# Refining a helical minibinder against a Pedobacter DUF1801 protein

The target is a DUF1801 domain-containing protein from Pedobacter, possibly represented here by a single domain.

Target sequence: METATVYTANNGSPAAFKAVIHRLNELCRQKLKGYDEGICYGMPAYKRNGVPELAFDFRDNCLKLYVMKHDLLNRFRQQLRGLSIGKGCIWFTRPEDLDFDVIGHILDTICGSSRTAH

Starting binder, 70 residues: SEEEEERERRISDLQPMLKLYRAAIRVLERRLERRIRRGDSEEAIEEAREELEEHRRDFRELKRELRALQ

The predicted pose of the binder on its target:
Amino acid sequence: METATVYTANNGSPAAFKAVIHRLNELCRQKLKGYDEGICYGMPAYKRNGVPELAFDFRDNCLKLYVMKHDLLNRFRQQLRGLSIGKGCIWFTRPEDLDFDVIGHILDTICGSSRTAH
Amino acid sequence: SEEEEERERRISDLQPMLKLYRAAIRVLERRLERRIRRGDSEEAIEEAREELEEHRRDFRELKRELRALQ
Repeated sequence: METATVYTANNGSPAAFKAVIHRLNELCRQKLKGYDEGICYGMPAYKRNGVPELAFDFRDNCLKLYVMKHDLLNRFRQQLRGLSIGKGCIWFTRPEDLDFDVIGHILDTICGSSRTAH
Repeated sequence: SEEEEERERRISDLQPMLKLYRAAIRVLERRLERRIRRGDSEEAIEEAREELEEHRRDFRELKRELRALQ
């Protein structure tokens, strides 16, 4: 009776998302060296020389990660299977769905994509 | 409906992206203006122009996608 099991599946709690958002910020600070942390339109954002390149928003028990170089996410479609992915946006409805190894590689790619900005 | 809910979700994802691009473009426009005004090298001015045009192109693509959903 998988239907009853589906209805009892765990949703992420606000406390669990708080911990994951904290880790996300730590990883961003580690990977996005030289970026400035700030707020853009009410969202935490990471900027390179004033230009936002990453932002995230937690609302209604859902974490959305916005990557400005939206085509970069196409390179990670396989590792992000099972998630809701829009144009440049990854939607996480459960904190355990955040794979910090995959996110770390996305952040590395963001940094690498702007190397000519010297 | 389910189709309408999916459309609204996609719109809700695109609107913050467009705002972020607008902020980026504003910064990049001012940077280009400063480099021209200071008489920076042609290489530095072209670098700023190329980055601005890249963001403007991406912004237009996202605007077209949003328009198609509305």

The target site consists mainly of strands and loops. It offers nonpolar surface at Y41, M43, V51, P52, Y66, M68 and W91, along with H70 and the positively charged K64 and K87. The binder meets it with two helices, and every mutation is in the binder. All structures here are modeled, so read each effect on binding as a prediction rather than a measurement.

## Round 1

The starting design receives Y to A at position 21 and E to D at position 65. Y21 contacts target M68 and hydrogen-bonds to its backbone, while E65 forms a salt bridge with target K87.

The pair is predicted to stabilize the complex and is carried forward. A21 only grazes M68, D65 keeps the bridge, and binder M17 gains target H70 and G88. Removing the ring may let neighbors settle, though neither mutation is tested alone.

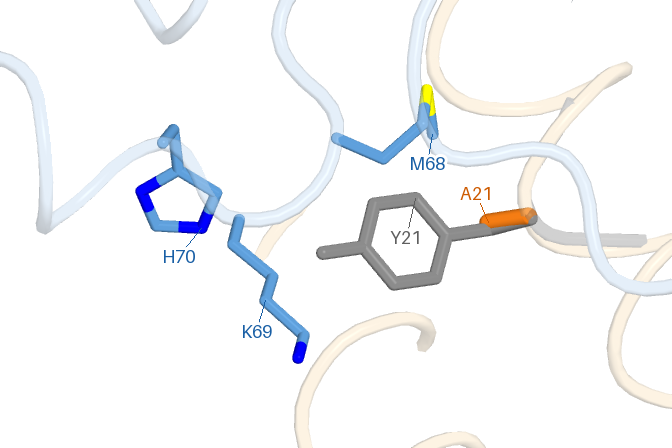
Y to A at position 21 near target M68 and H70, with the old side chain gray, the new orange and target residues blue. The close-ups each come from a single predicted structure, whose polar contacts are dashed; the text goes by what most predictions agree on, which may be fewer bonds.

## Round 2

V to T at position 27 comes with H to F at position 55. V27 rests against target G50 and V51, and H55 brushes V51.

Together they are predicted to destabilize the complex greatly, although T27 hydrogen-bonds to the G50 backbone and F55 meets V51. These contacts do not explain the loss.

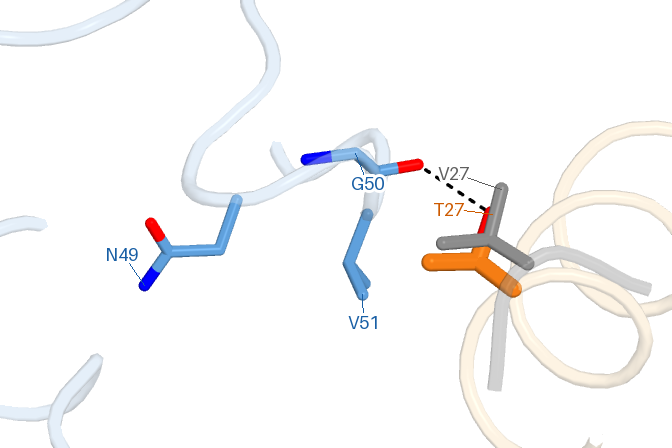
V to T at position 27, beside target G50 and V51.

## Round 3

L to Y at position 62 replaces a leucine lying against target K87.

This is predicted to destabilize the complex. Y62 still touches K87, but binder L14 and E61 no longer do, suggesting that the ring disturbs its neighbors in this setting.

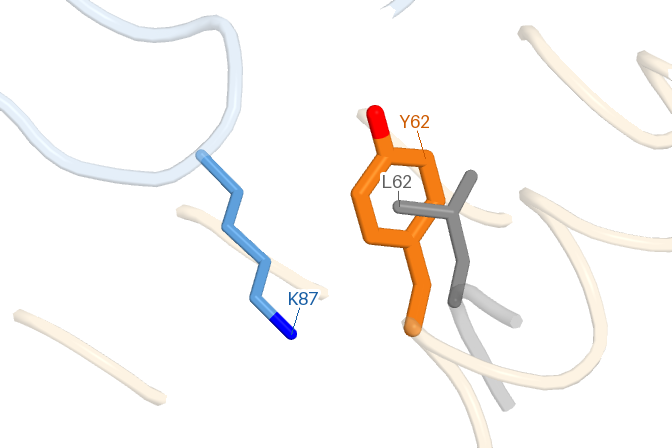
L to Y at position 62, beside target K87.

## Round 4

Next come M to I at position 17 and V to H at position 27. M17 reaches target Y66, M68, H70 and G88, while V27 covers target G50 and V51.

The prediction is a strongly destabilized complex. I17 retains only Y66, and H27 shifts from V51 toward target N49. Branched isoleucine probably lacks methionine's flexible reach.

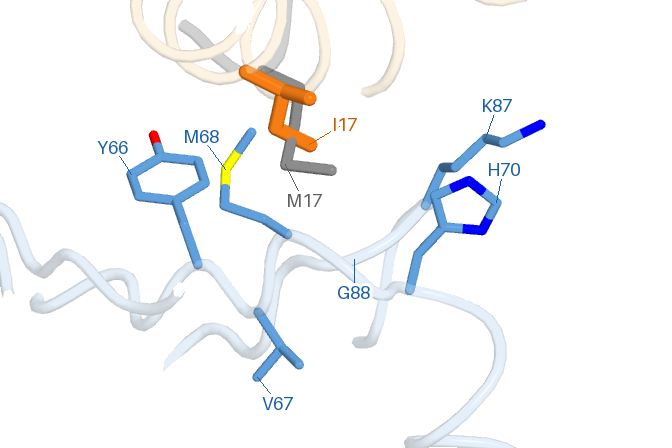
M to I at position 17, near target Y66, M68 and H70.

## Round 5

D to K at position 65 alters a salt-bridge partner of target K87.

The mutation is predicted to destabilize the complex severely. K65 remains close to K87, so repulsion likely replaces attraction.

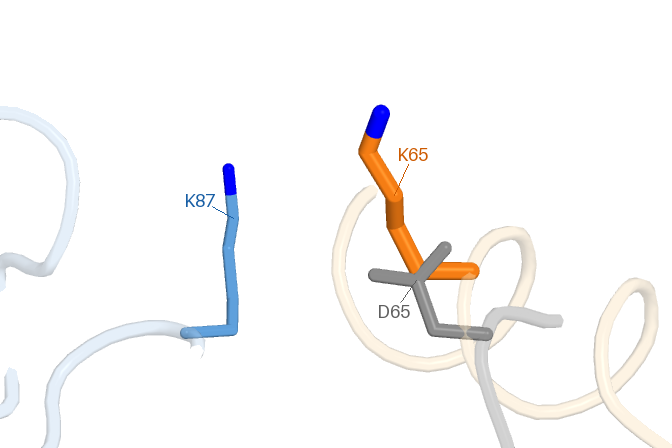
D to K at position 65, beside target K87.

## Round 6

A to L at position 23 enlarges a residue that scarcely reaches target Y41.

Leucine is predicted to stabilize the complex and joins the best design so far. It nestles against target C40, Y41 and P52, probably burying nonpolar surface that alanine leaves uncovered.

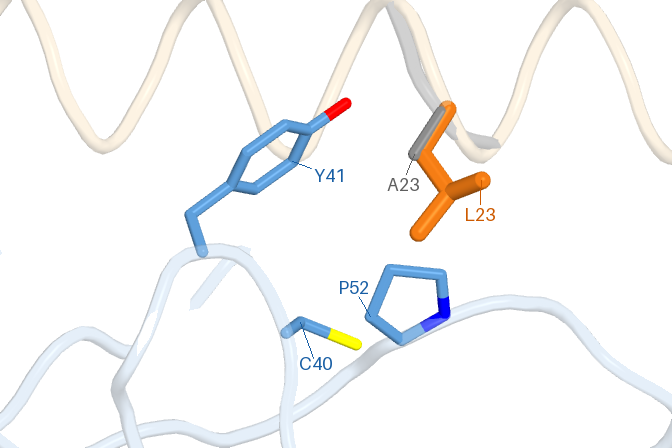
A to L at position 23, near target C40, Y41 and P52.

## Round 7

This round combines D to Q at position 13, K to R at 19, R to L at 26 and L to F at 28. D13 forms a salt bridge with target K64, touches C89 and hydrogen-bonds to W91. K19 and, marginally, R26 contact target Y41, while L28 meets target V51.

The set is predicted to destabilize the complex greatly. Q13 loses both polar interactions, R19 lacks K19's backbone hydrogen bond to Y41, and F28 keeps V51. No single loss can be assigned the blame.

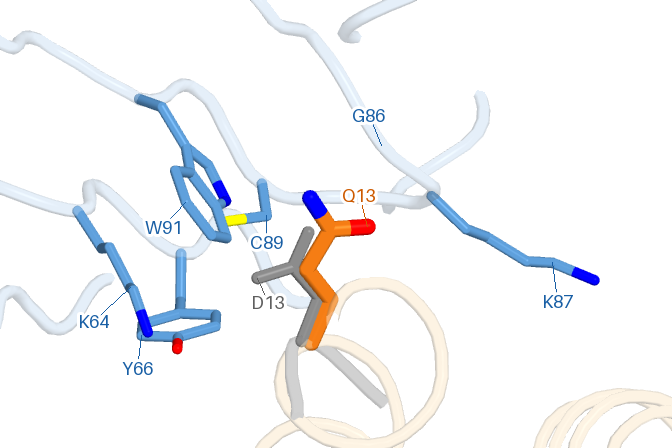
D to Q at position 13, near target K64, C89 and W91.

## Round 8

R to N at position 31 accompanies L to D at position 62. R31 hydrogen-bonds to the backbone of target N49, and L62 leans on target K87.

Destabilization is predicted. N31 hardly reaches N49, and D62 trades K87 for a hydrogen bond to target H70. Binder E51 also approaches target E53, possibly adding repulsion.

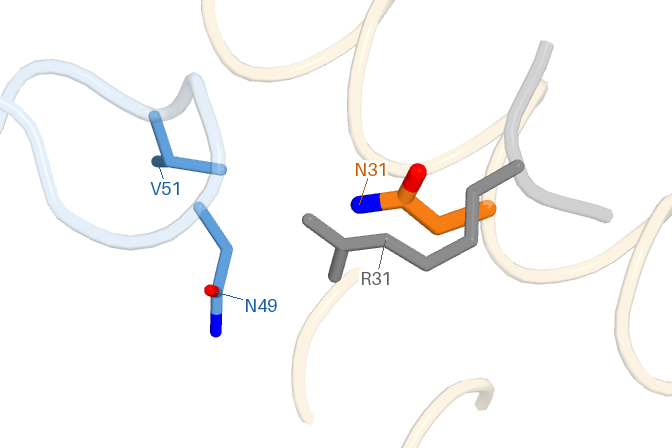
R to N at position 31, near target N49 and V51.

## Round 9

The mutations are A to L at position 24 and R to Y at position 26. A24 lightly touches target V51 and P52, and R26 skims target Y41.

They are predicted to destabilize the complex sharply. The binder cannot be placed reliably, so its new contacts are unknown. Crowding at position 24 is only a guess.

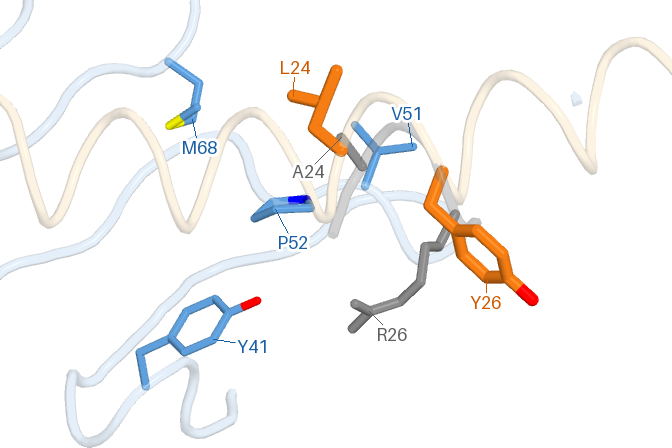
A to L at position 24 and R to Y at 26, with target Y41, V51 and P52.

## Round 10

D to Y at position 13 joins L to Y at 20, V to G at 27 and H to P at 55. On the target, D13 engages K64, C89 and W91, and L20 contacts C40, Y41, M43, P52 and M68. V27 and, faintly, H55 touch target V51.

A large destabilization is predicted. Y20 hydrogen-bonds to the C40 backbone, but Y13 loses the salt bridge, and G27 and P55 make little or no contact. Glycine and proline may also weaken their helices.

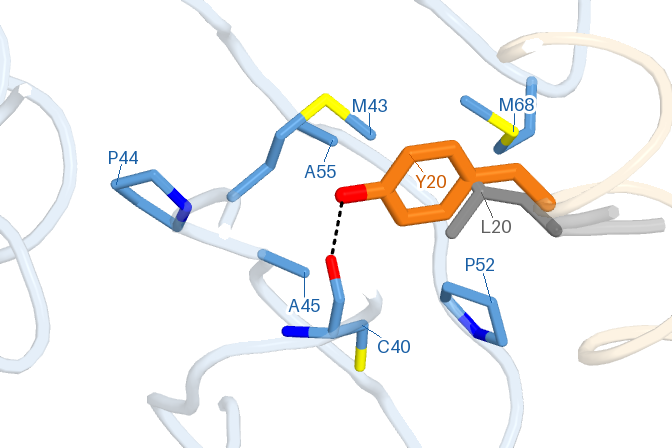
L to Y at position 20, near target C40, M43 and P52.

## Round 11

L to A at position 20 is paired with E to N at position 61. L20 occupies the patch around target M43 and P52, and E61 forms a salt bridge with target K87.

These mutations are predicted to destabilize the complex strongly. A20 keeps only target M68, and N61 has no lasting contact. Lost burial and lost charge pairing could both contribute.

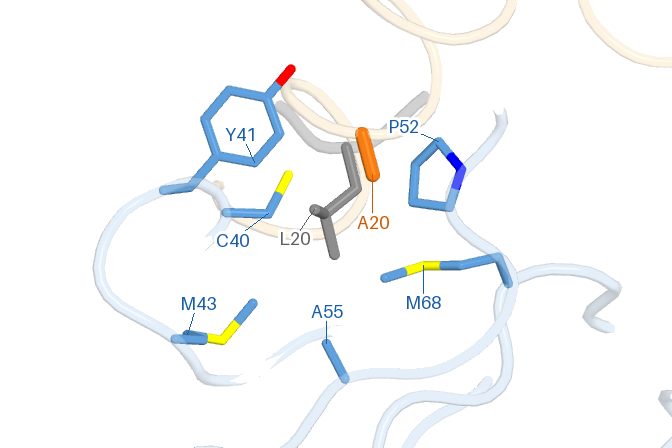
L to A at position 20, near target M43, P52 and M68.

## Round 12

R to K at position 31 and L to V at position 62 shorten the residues contacting target N49 and K87, respectively.

The combination is predicted to destabilize the complex. K31 loses the hydrogen bond, V62 only grazes target H70 and K87, and binder E61 stops resting on K87. Similar chemistry apparently does not ensure similar reach.

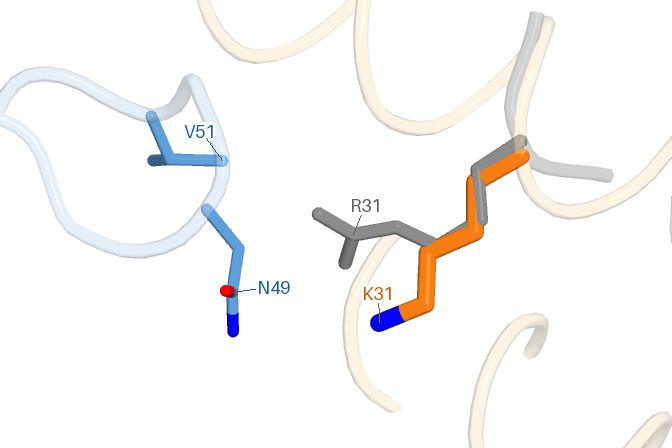
R to K at position 31, near target N49 and V51.

## Round 13

The first helix receives M to Y at position 17, L to F at 20, A to F at 21 and L to I at 23. M17 contacts the target around Y66 and M68, L20 and L23 share target C40, Y41 and P52, and A21 brushes M68.

The complex is predicted to be greatly destabilized. All four replacements touch the target, and Y17 hydrogen-bonds to the backbone of target V67. The contacts offer no clear cause, though three new rings may crowd one another.

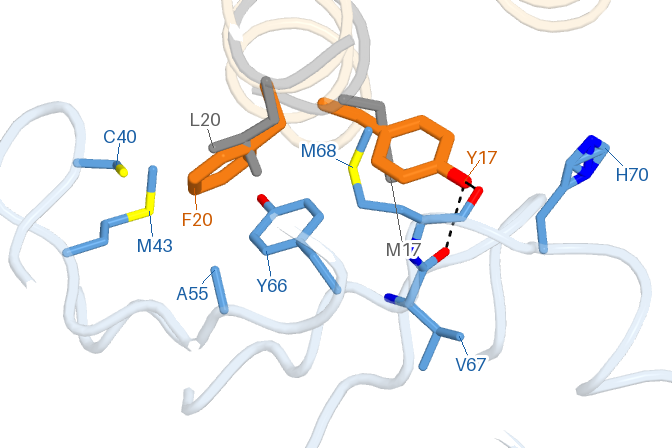
L to F at position 20 and M to Y at 17, near target M43, Y66 and M68.

## Round 14

L to E at position 14 comes with L to I at position 23. L14 touches target K87, and L23 spans target C40, Y41 and P52.

This pair is predicted to destabilize the complex. E14 forms no salt bridge with K87, I23 keeps only P52, and binder L20 loses Y41 and P52. Isoleucine's earlier branch may fit this patch less well.

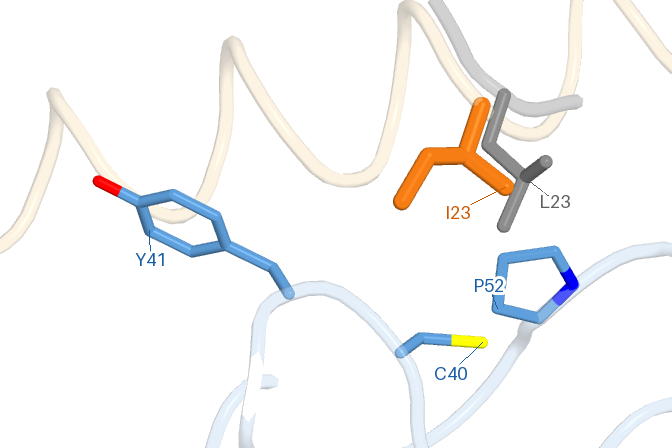
L to I at position 23, near target C40, Y41 and P52.

## Round 15

E to R at position 47 and D to N at position 65 replace two acids. E47 skims target T116, A117 and H118, while D65 pairs with target K87.

Strong destabilization is predicted. R47 finds no steady partner, and N65 loses the salt bridge. Together with round 5, this suggests that negative charge matters at position 65.

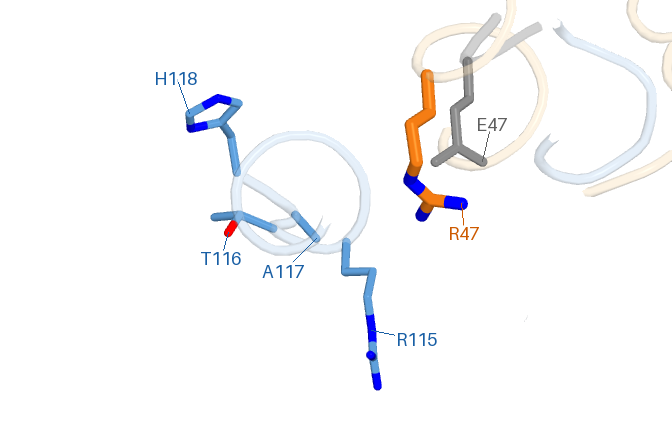
E to R at position 47, near target T116, A117 and H118.

## Round 16

D to G at position 13 joins R to Q at 56, D to W at 58 and L to Y at 62. D13 engages target K64, C89 and W91, and R56 has no regular partner. D58 hydrogen-bonds to target H70, and L62 touches target K87.

The set is predicted to stabilize the complex, and all four mutations are kept. W58 lies against target M68, K69 and H70, while Y62 contacts and hydrogen-bonds to H70. G13 and Q56 make little or no contact. Aromatic packing from the second helix may outweigh the lost salt bridge. Since Y62 alone is unfavorable in round 3, its effect seems to depend on its companions, or they compensate for it.

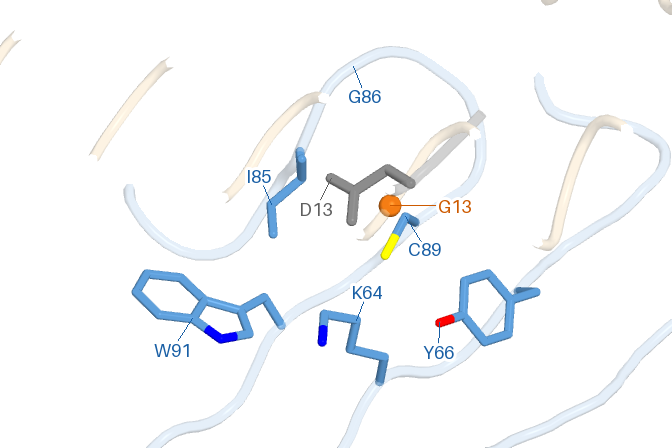
D to G at position 13, near target K64, C89 and W91.

## Round 17

L to R at position 23 accompanies R to M at position 31. L23 covers target C40, Y41 and P52, and R31 hydrogen-bonds to target N49.

Predicted stability is essentially unchanged, so the best design so far stands. R23 keeps Y41 and P52, perhaps through its aliphatic stem, but approaches the like-charged target K47. M31 loses the hydrogen bond. New contacts, including binder M17 with target M68, may offset these costs.

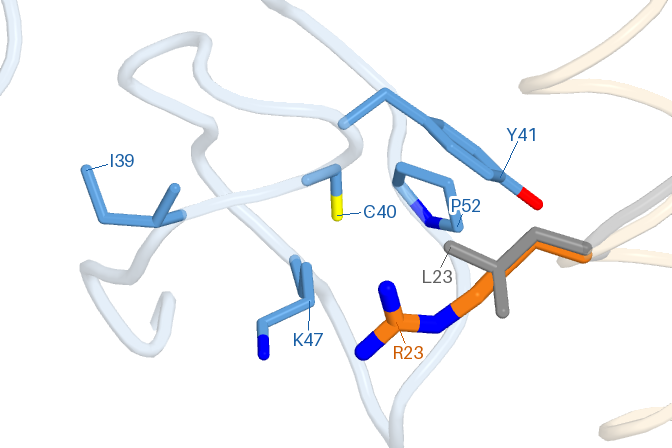
L to R at position 23, near target Y41, K47 and P52.

## The resulting design

The overall best is the round 16 design, which also carries the mutations of rounds 1 and 6. Its interface is modeled with confidence, and its complex is predicted to be far more stable than the starting one.

Final sequence: SEEEEERERRISGLQPMLKLARLAIRVLERRLERRIRRGDSEEAIEEAREELEEHQRWFREYKRDLRALQ

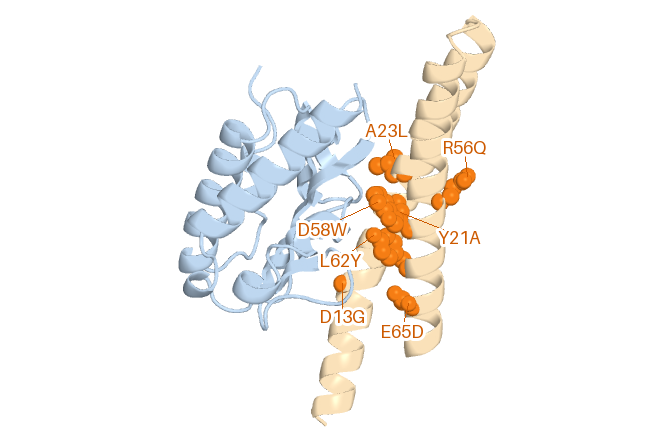
The final complex, with the target pale blue, the binder pale orange and side chains that differ from the start as orange spheres.

## What this target wants from a binder

On the binder's first helix, the predictions favor a nonpolar face: flexible M17 against target Y66, L20 against target M43 and P52, L23 against target C40 and Y41, and V27 against target G50 and V51. Positions 21 and 24 stay small. R31 reaches the target backbone, although neither that bond nor the salt bridge from position 13 appears indispensable.

On the second helix, they favor aromatic W58 and Y62 together around target H70, with acids near target K87. E61 supplies the salt bridge in the final model, while the case for D65 comes from earlier rounds.

The predictions argue against positive charge beside target K87 and against tyrosine at position 62 on its own. Less certainly, because the mutations come in groups, they also disfavor shrinking L20, replacing V27, clustering large rings on the first helix and putting proline within a helix.